# Minibinder mutations at a dephospho-CoA kinase interface

The starting design is a 71-residue minibinder that lays its first helix and second strand against dephospho-CoA kinase from Candidatus Micrarchaeota. All structures and binding changes here are computed predictions, not laboratory measurements.

Target sequence: MIVIGVAGLRAAGKSIANEVAKEFGVNSVEMRSIVVDMMKEKRIAVTNRSLREFADELRKKEGYDVVARKVIEKIKKMNEKALVVNGIRGYEELKRFREAFGDKFILIGVFAPQKMRFERVIKRNLPEDPKSWEEFVWADEKELGWGTADSFAFSDHIIVNAETKEEMREEVQKLLKKLLAKG

Starting binder: MKNKVPLHGGDIQTLELEKGEAKVWLKAFAKVYKKYTEDGKTEESLVERLKLSFPDIPDEEIKEVVKKVFQ

In silico complex, binder last:
Amino acid sequence: MIVIGVAGLRAAGKSIANEVAKEFGVNSVEMRSIVVDMMKEKRIAVTNRSLREFADELRKKEGYDVVARKVIEKIKKMNEKALVVNGIRGYEELKRFREAFGDKFILIGVFAPQKMRFERVIKRNLPEDPKSWEEFVWADEKELGWGTADSFAFSDHIIVNAETKEEMREEVQKLLKKLLAKG
Amino acid sequence: MKNKVPLHGGDIQTLELEKGEAKVWLKAFAKVYKKYTEDGKTEESLVERLKLSFPDIPDEEIKEVVKKVFQ
């Protein structure tokens, strides 16, 4: 099974990888979906806040690789030839995927310029997003330190989302075509 | 301008980072490489590794960041 991991900072455009993968008949899994499933099994209401709190407690109790371990168990049962796994965070998760899939695990970092991502965050106006430039920069530095810097430093490929959406999609299409052809 | 080439994690120089943003990434990468790589074992090897990732940042700024990471 080829597993294409995707990482990126807030509003970098990671979802484009899911969209393009679908054009190749490749399903995608969000890392957070495991946490959502666990919360639903426990009948805990899922909000952006409760999801974050539950995930943080889970990692404290069972290790920072716990979400990765559970996702790996799930996707091995899916009997897929290839899959996109979106939302990989940090070295401990990356290490687990590389142990499980070896050279069939490929990590893509999705990058967009900070000002561009700030504009996207302000435009979408989500309740939990930063509301000022200073707050956004602070949150970015924290997110880099939480594990996104790990993911970029050890990524096999970086895709730059600094032009049009069409150009970004073309770059993702070229990369996925190459990766999926190599088997 | 179009960035067409797939990059390795160490090829951050093509990200067209603004100067302030580049410093944030430099600090973050310095910590990652120090923690997880052989290149991070000494100040000298870490400086050389970061120069590859951040060729547009002056050597003196890279050395300052590395000193702080080893403090």
């Amino acid at each position: 099974m080829i597993v294409i991991g995707v990482a990126g900072l807030r509003a970098a455009g990671k979802s484009i990888a899911n969209e393009v993968a679908k054009e190749f008949g490749v399903n995608s899994v969000e890392m957070r979906s495991i946490v959502v499933d666990m919360m639903k099994e426990k009948r805990i209401a899922v909000t952006n806040r409760s999801l974050r709190e539950f995930a943080d407690e889970l990692r404290k109790k069972e290790g920072y690789d716990v979400v990765a371990r559970k996702v790996i168990e799930k996707i091995k049962k899916m009997n897929e030839k290839a899959l996109v796994v979106n939302g990989i965070r940090g070295y401990e998760e990356l290490k687990r995927f590389r142990e499980a899939f070896g050279d069939k695990f490929i990590l893509i970092g999705v990058f967009a310029p900070q000002k561009m991502r700030f504009e996207r965050v302000i435009k979408r106006n989500l309740p939990e997003d930063p509301k000022s430039w200073e707050e956004f920069v602070w949150a970015d530095e924290k997110e880099l330190g939480w594990g996104t810097a790990d993911s970029f430093a050890f990524s096999d490929h970086i895709i730059v989302n600094a032009e049009t959406k069409e150009e970004m999609r073309e770059e993702v299409q070229k990369l996925l075509k190459k990766l999926l052809a190599k088997g | 301008m179009k960035n067409k080439v797939p990059l390795h994690g160490g090829d951050i120089q093509t990200l067209e980072l603004e100067k302030g943003e580049a410093k944030v990434w430099l600090k973050a990468f310095a910590k990652v490489y120090k923690k997880y790589t052989e290149d991070g074992k000494t100040e000298e090897s870490l400086v050389e590794r970061l120069k590859l990732s951040f060729p547009d940042i002056p050597d003196e700024e890279i050395k300052e960041v590395v000193k702080k990471v080893f403090q």

Binder Leu15, Leu17 and Trp25 gather around target Phe111, and Trp25 also reaches target Leu9, Leu144 and Phe152. Farther along, binder Phe29, Val32, Tyr33, Tyr36 and Thr37 cover a largely hydrophobic helical patch spanning target Ala149 to Phe154.

Every mutation is in the binder. Each variant is built from and compared with the parent, the best design so far.

## p.Lys2Met, p.Ala28Ile, p.Phe29Val, p.Val32Tyr

With these mutations introduced, predicted affinity falls. In the parent, binder Ala28 meets target Leu144, while binder Phe29 and Val32 sit on the helical patch. The variant cannot be placed reliably. Reshaping several helix positions at once may spoil the fit.

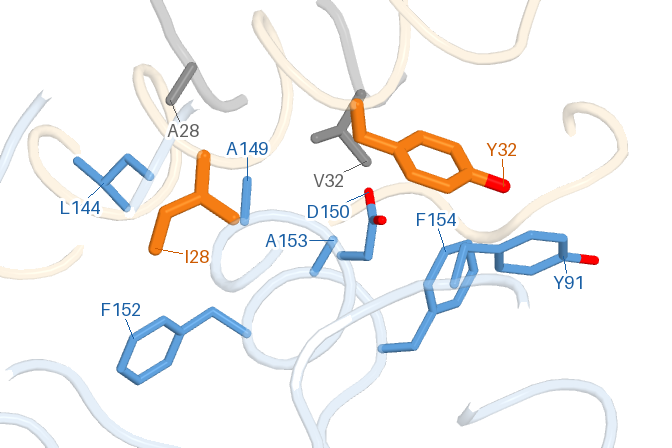
The p.Val32Tyr and p.Ala28Ile sites, with old side chains gray, new ones orange, and target residues including Leu144, Ala149 and Phe154 blue. Only one of the repeated predictions is pictured each time, with dashes for its possible hydrogen bonds; the text goes by what most predictions agree on, which may be fewer bonds.

## p.Asp11Asn, p.Trp25Lys, p.Ala28Pro, p.Lys34Tyr

Modelled affinity for this set shows a decline from the parent, and no dependable pose emerges. Lysine replaces the binder Trp25 ring amid hydrophobic target residues, and proline tends to break helices. Either could account for the loss.

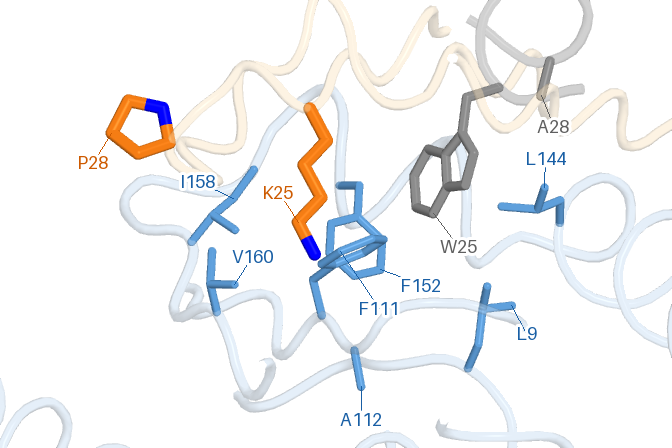
The p.Trp25Lys and p.Ala28Pro sites, overlaid on the parent's pose near target Phe111, Leu144 and Phe152.

## p.Met1Gln, p.Asn3His, p.Gly10Asn, p.Val32Ala

This combination appears detrimental to predicted binding, and its placement is uncertain. Of the replaced residues, only binder Val32 has substantial contacts, with target Ala149, Asp150 and Phe154. Alanine may underfill that site.

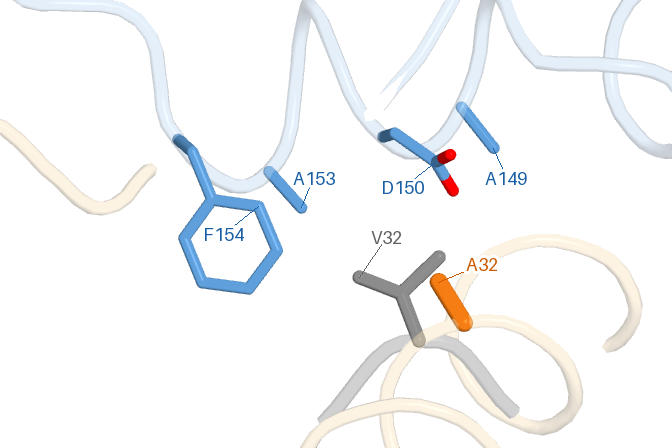
The p.Val32Ala site beside target Ala149, Asp150 and Phe154.

## p.Pro6Phe

The sequence containing p.Pro6Phe is predicted to bind far more tightly and becomes the parent. Neither residue at this position holds a steady target contact, but the pose shifts and binder Gln13 comes to rest on target Ile158. The benefit is probably indirect: proline restricts the backbone and lacks an amide hydrogen, so replacing it may let the first strand settle differently.

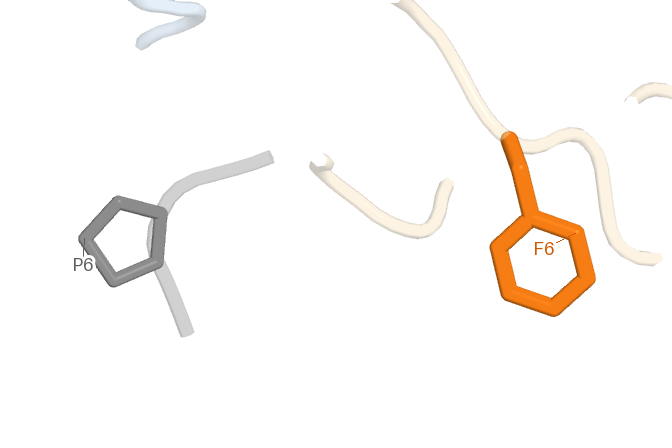
The p.Pro6Phe site, with the old binder overlaid on the new pose.

## p.Leu7Gln

With p.Leu7Gln introduced, computed affinity drops. Leucine lies against target Ile158. Glutamine keeps that contact, adds target His157 and hydrogen-bonds to the backbone of target Asp156 and Ile158. The new bonds may not repay the cost of stripping water from a polar amide.

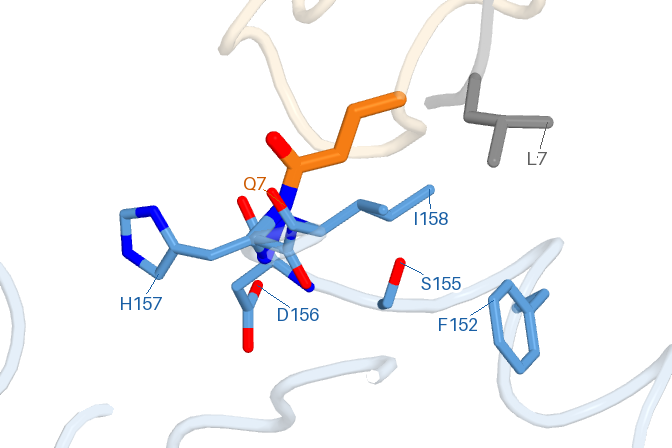
The p.Leu7Gln site beside target Asp156, His157 and Ile158.

## p.Val32Ile

Predicted affinity for p.Val32Ile marks a decline from the parent. Both side chains touch target Ala149, Asp150 and Phe154, so the contacts alone do not explain it. Together with the tyrosine and alanine variants, this suggests a site sized for valine.

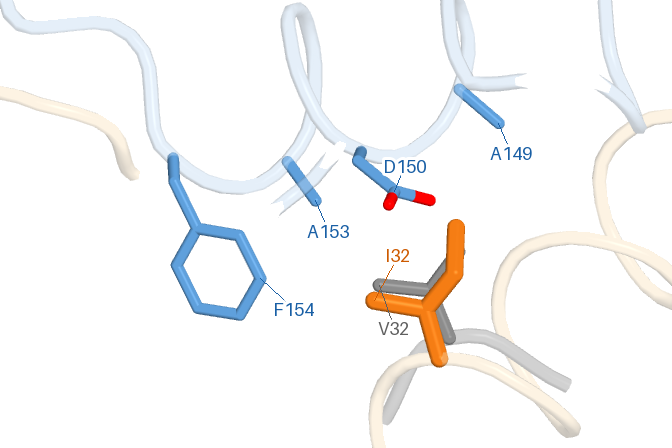
The p.Val32Ile site against target Ala149, Asp150 and Phe154.

## p.Val24Glu, p.Trp25Tyr, p.Phe29Met, p.Tyr36Arg

These mutations appear highly detrimental to modelled binding, leaving no trustworthy pose. They replace much of the binder's aromatic surface, including Tyr36, which leans on target Tyr91 and Phe154. Glutamate at binder position 24 might also repel target Glu141.

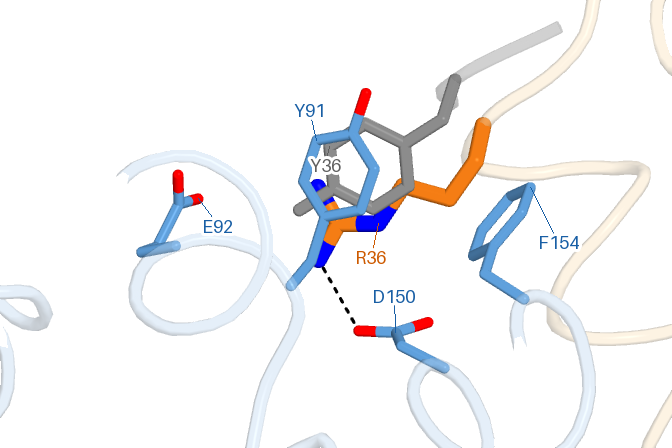
The p.Tyr36Arg site near target Tyr91, Glu92 and Phe154.

## p.Asp11Glu, p.Leu15Ile, p.Leu17Ala, p.Tyr36Phe

This variant is expected to bind far more loosely, and its position is unresolved. In the parent, binder Asp11 hydrogen-bonds to target His157 and both leucines cover target Phe111. Reshaping one leucine and shortening the other could expose that ring, though no mutation is tested alone.

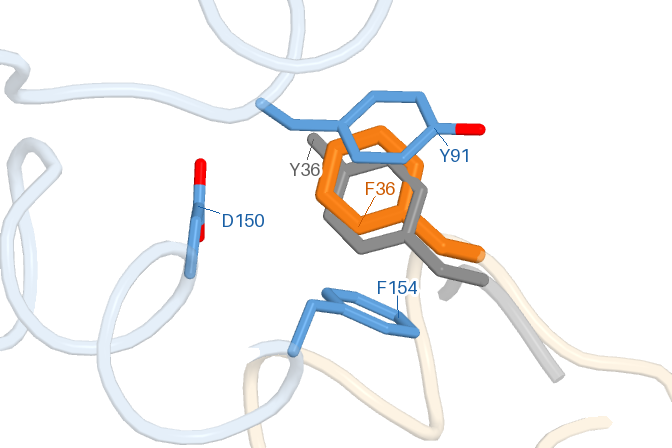
The p.Tyr36Phe site near target Tyr91, Asp150 and Phe154.

## p.Asp11Glu, p.Glu21Asp, p.Tyr33Glu, p.Thr37Glu

With this set introduced, predicted affinity falls sharply and the pose becomes uncertain. Binder Glu21 hydrogen-bonds to the backbone of target Gln114, which the shorter aspartate may not reach. Binder Tyr33 and Thr37 touch target Ala153 and Phe154 respectively, nonpolar partners probably ill suited to carboxylates.

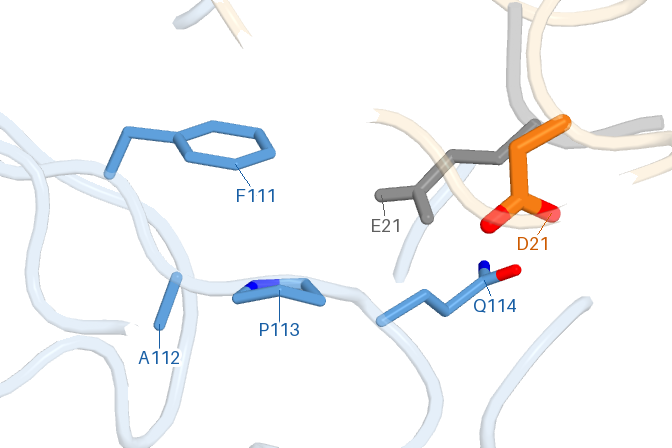
The p.Glu21Asp site, overlaid on the parent's pose near target Pro113 and Gln114.

## p.His8Arg, p.Gln13Glu, p.Lys19Glu, p.Ala28Phe

Computed affinity for this set shows an improvement over the parent, and all four mutations carry forward. Binder Ala28 only grazes target Ala149 in the parent, whereas phenylalanine spreads across target Glu141, Leu144 and Gly145, plausibly using the room that glycine leaves.

Binder Arg8 adds a faint contact with target Asp156. Binder Glu13 stays against target Ile158 but loses glutamine's hydrogen bond to its backbone, and binder position 19 remains out of contact. The new ring is a likely contributor, but its share cannot be separated.

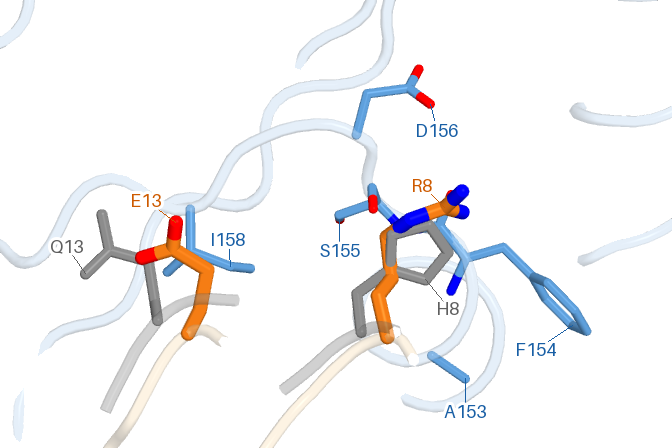
The p.His8Arg and p.Gln13Glu sites near target Ser155, Asp156 and Ile158.

## p.Leu7Asn, p.Leu15Met, p.Glu16Tyr, p.Phe29Arg

This combination appears severely detrimental to predicted binding and yields no reliable complex. In the parent, binder Leu7 touches target Phe152 and Ile158, and binder Phe29 covers target Ala149, Phe152 and Ala153. An amide and a charged group probably suit these hydrophobic surfaces poorly.

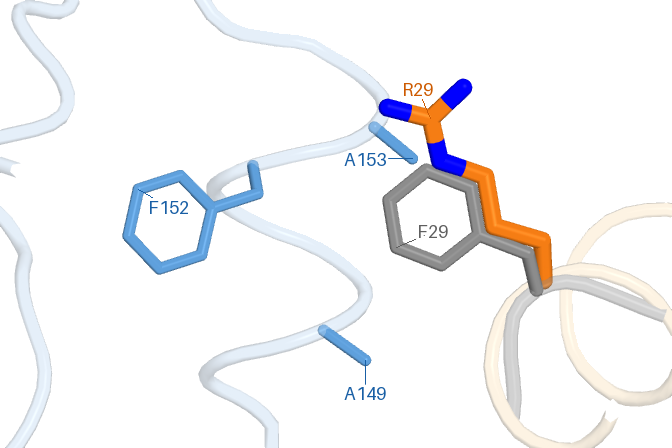
The p.Phe29Arg site, overlaid on the parent's pose by target Ala149, Phe152 and Ala153.

## p.Val24Arg

The sequence containing p.Val24Arg is modelled as binding far more loosely. Valine rests on target Glu141. Arginine keeps that contact, reaches target Val137 and hydrogen-bonds to target Gln114, gains that do not explain the loss. Confining a long, charged side chain here may cost more than it returns.

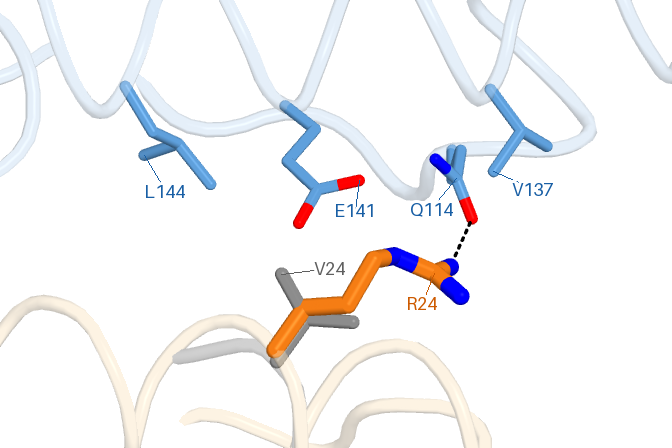
The p.Val24Arg site among target Gln114, Val137 and Glu141.

## p.Leu15Phe, p.Glu16Arg, p.Glu21Gln, p.Val24Lys

With these mutations introduced, expected affinity falls steeply and no clear pose remains. Neutralizing binder Glu21 should ease repulsion from nearby target Asp140, but any such benefit is outweighed. Phenylalanine may crowd target Phe111, and binder position 24 again takes a charge.

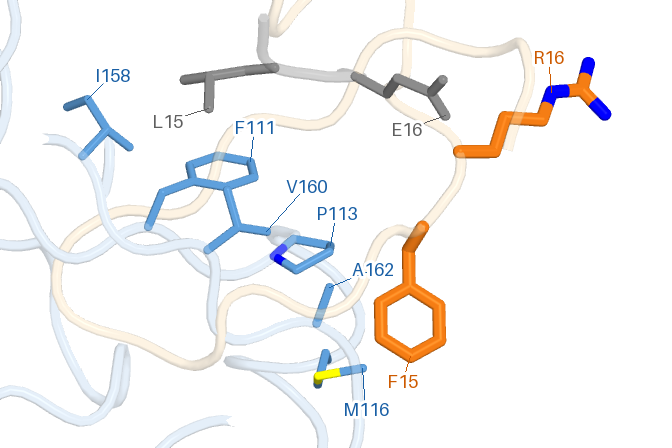
The p.Leu15Phe and p.Glu16Arg sites, overlaid on the parent's pose near target Phe111, Pro113 and Val160.

## p.Asn3Phe, p.Thr14Val, p.Glu38Asp, p.Ser45Gly

Predicted affinity for this set shows a large improvement, and the variant becomes the parent. None of these positions steadily touches the target before or after. Elsewhere, binder Val5 gains target Ile158, and binder Leu7 trades target Phe152 for target Asp156 and His157. The mutations may reseat the binder's strands, although which are responsible is unknown.

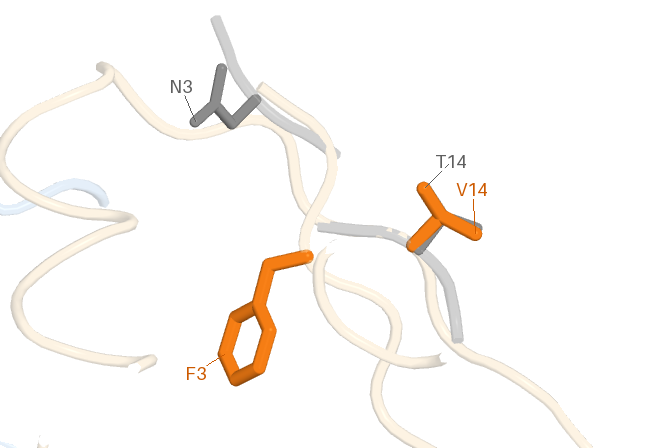
The p.Asn3Phe and p.Thr14Val sites, with the old binder overlaid on the new pose.

## p.Lys63Glu

The p.Lys63Glu mutation appears detrimental to computed binding. This third-helix position has no lasting target contact with either residue. However, binder Glu18 loses its salt bridge to target Lys115, and binder Glu21 ends up near the similarly charged target Asp140, suggesting an indirect effect.

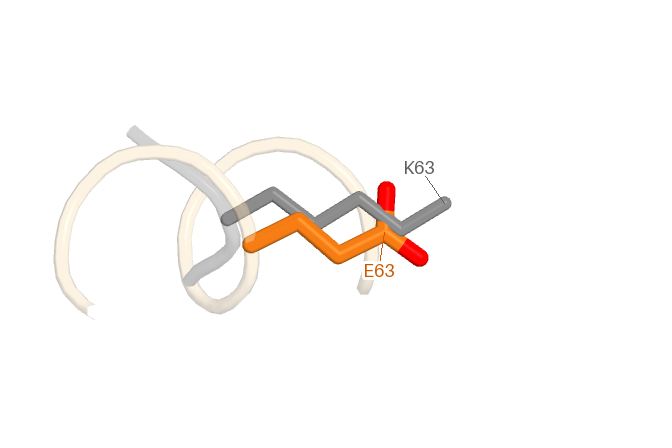
Close-up of the p.Lys63Glu site.

## p.Asp39Glu

The sequence containing p.Asp39Glu is predicted to bind about as tightly as the parent, which is retained. Neither acid engages the target from this loop, consistent with a conservative change away from the interface.

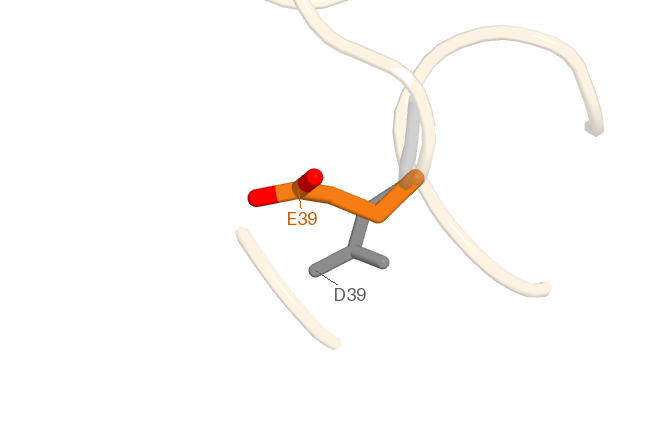
Close-up of the p.Asp39Glu site.

## p.Lys68Glu

With p.Lys68Glu introduced, modelled affinity falls sharply. Neither residue steadily touches the target, yet binder Val5 loses target Ile158, and binder Leu7 loses target Asp156 and His157. Reversing this third-helix charge may disturb how the first strand is held.

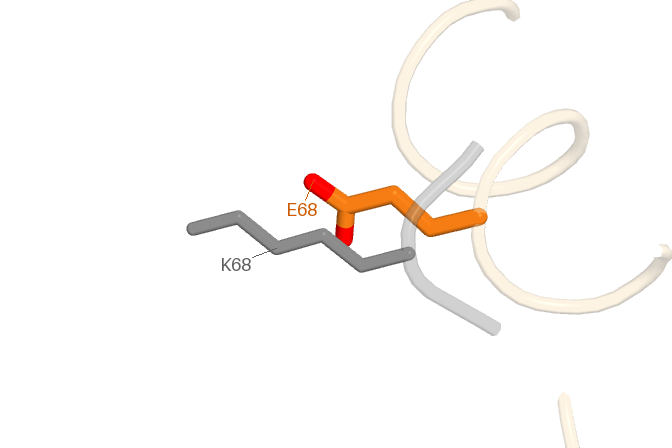
Close-up of the p.Lys68Glu site.

## The resulting design

The best design combines p.Pro6Phe with p.His8Arg, p.Gln13Glu, p.Lys19Glu and p.Ala28Phe, followed by p.Asn3Phe, p.Thr14Val, p.Glu38Asp and p.Ser45Gly. Its predicted binding is far better than the starting design's, with a confidently modelled interface.

Final binder: MKFKVFLRGGDIEVLELEEGEAKVWLKFFAKVYKKYTDDGKTEEGLVERLKLSFPDIPDEEIKEVVKKVFQ

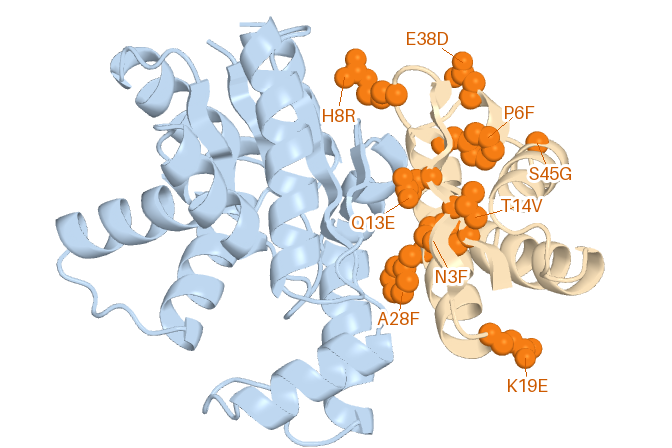
The final complex, with the target pale blue, the binder pale orange, and side chains that differ from the start as orange spheres.

## What this target wants from a binder

The predictions favor an aromatic-rich helix face. Binder Trp25 and Phe28 meet target Leu144, binder Phe29 and Tyr33 meet target Ala153, and binder Tyr36 meets target Tyr91 and Phe154. Among these rings, compact valine fares best of the residues tried at binder positions 24 and 32.

On the strands, they favor aliphatic side chains: binder Val5 and Leu7 against target Ile158, and binder Leu15 and Leu17 against target Phe111. Polar contacts complete the modelled interface. Binder Arg8, Glu18 and Lys27 form salt bridges with target Asp156, Lys115 and Glu141 respectively, although Arg8 also lies near the positive target Arg98. Binder Glu21 hydrogen-bonds to the backbone of target Gln114.

In the binder, the predictions disfavor proline at position 6, glutamine at 7, arginine at 24, and glutamate in place of Lys63 or Lys68. Combined variants also suggest keeping charges off the hydrophobic face. Extra contacts alone do not ensure better predicted binding, and positions outside the interface can shift it strongly in either direction.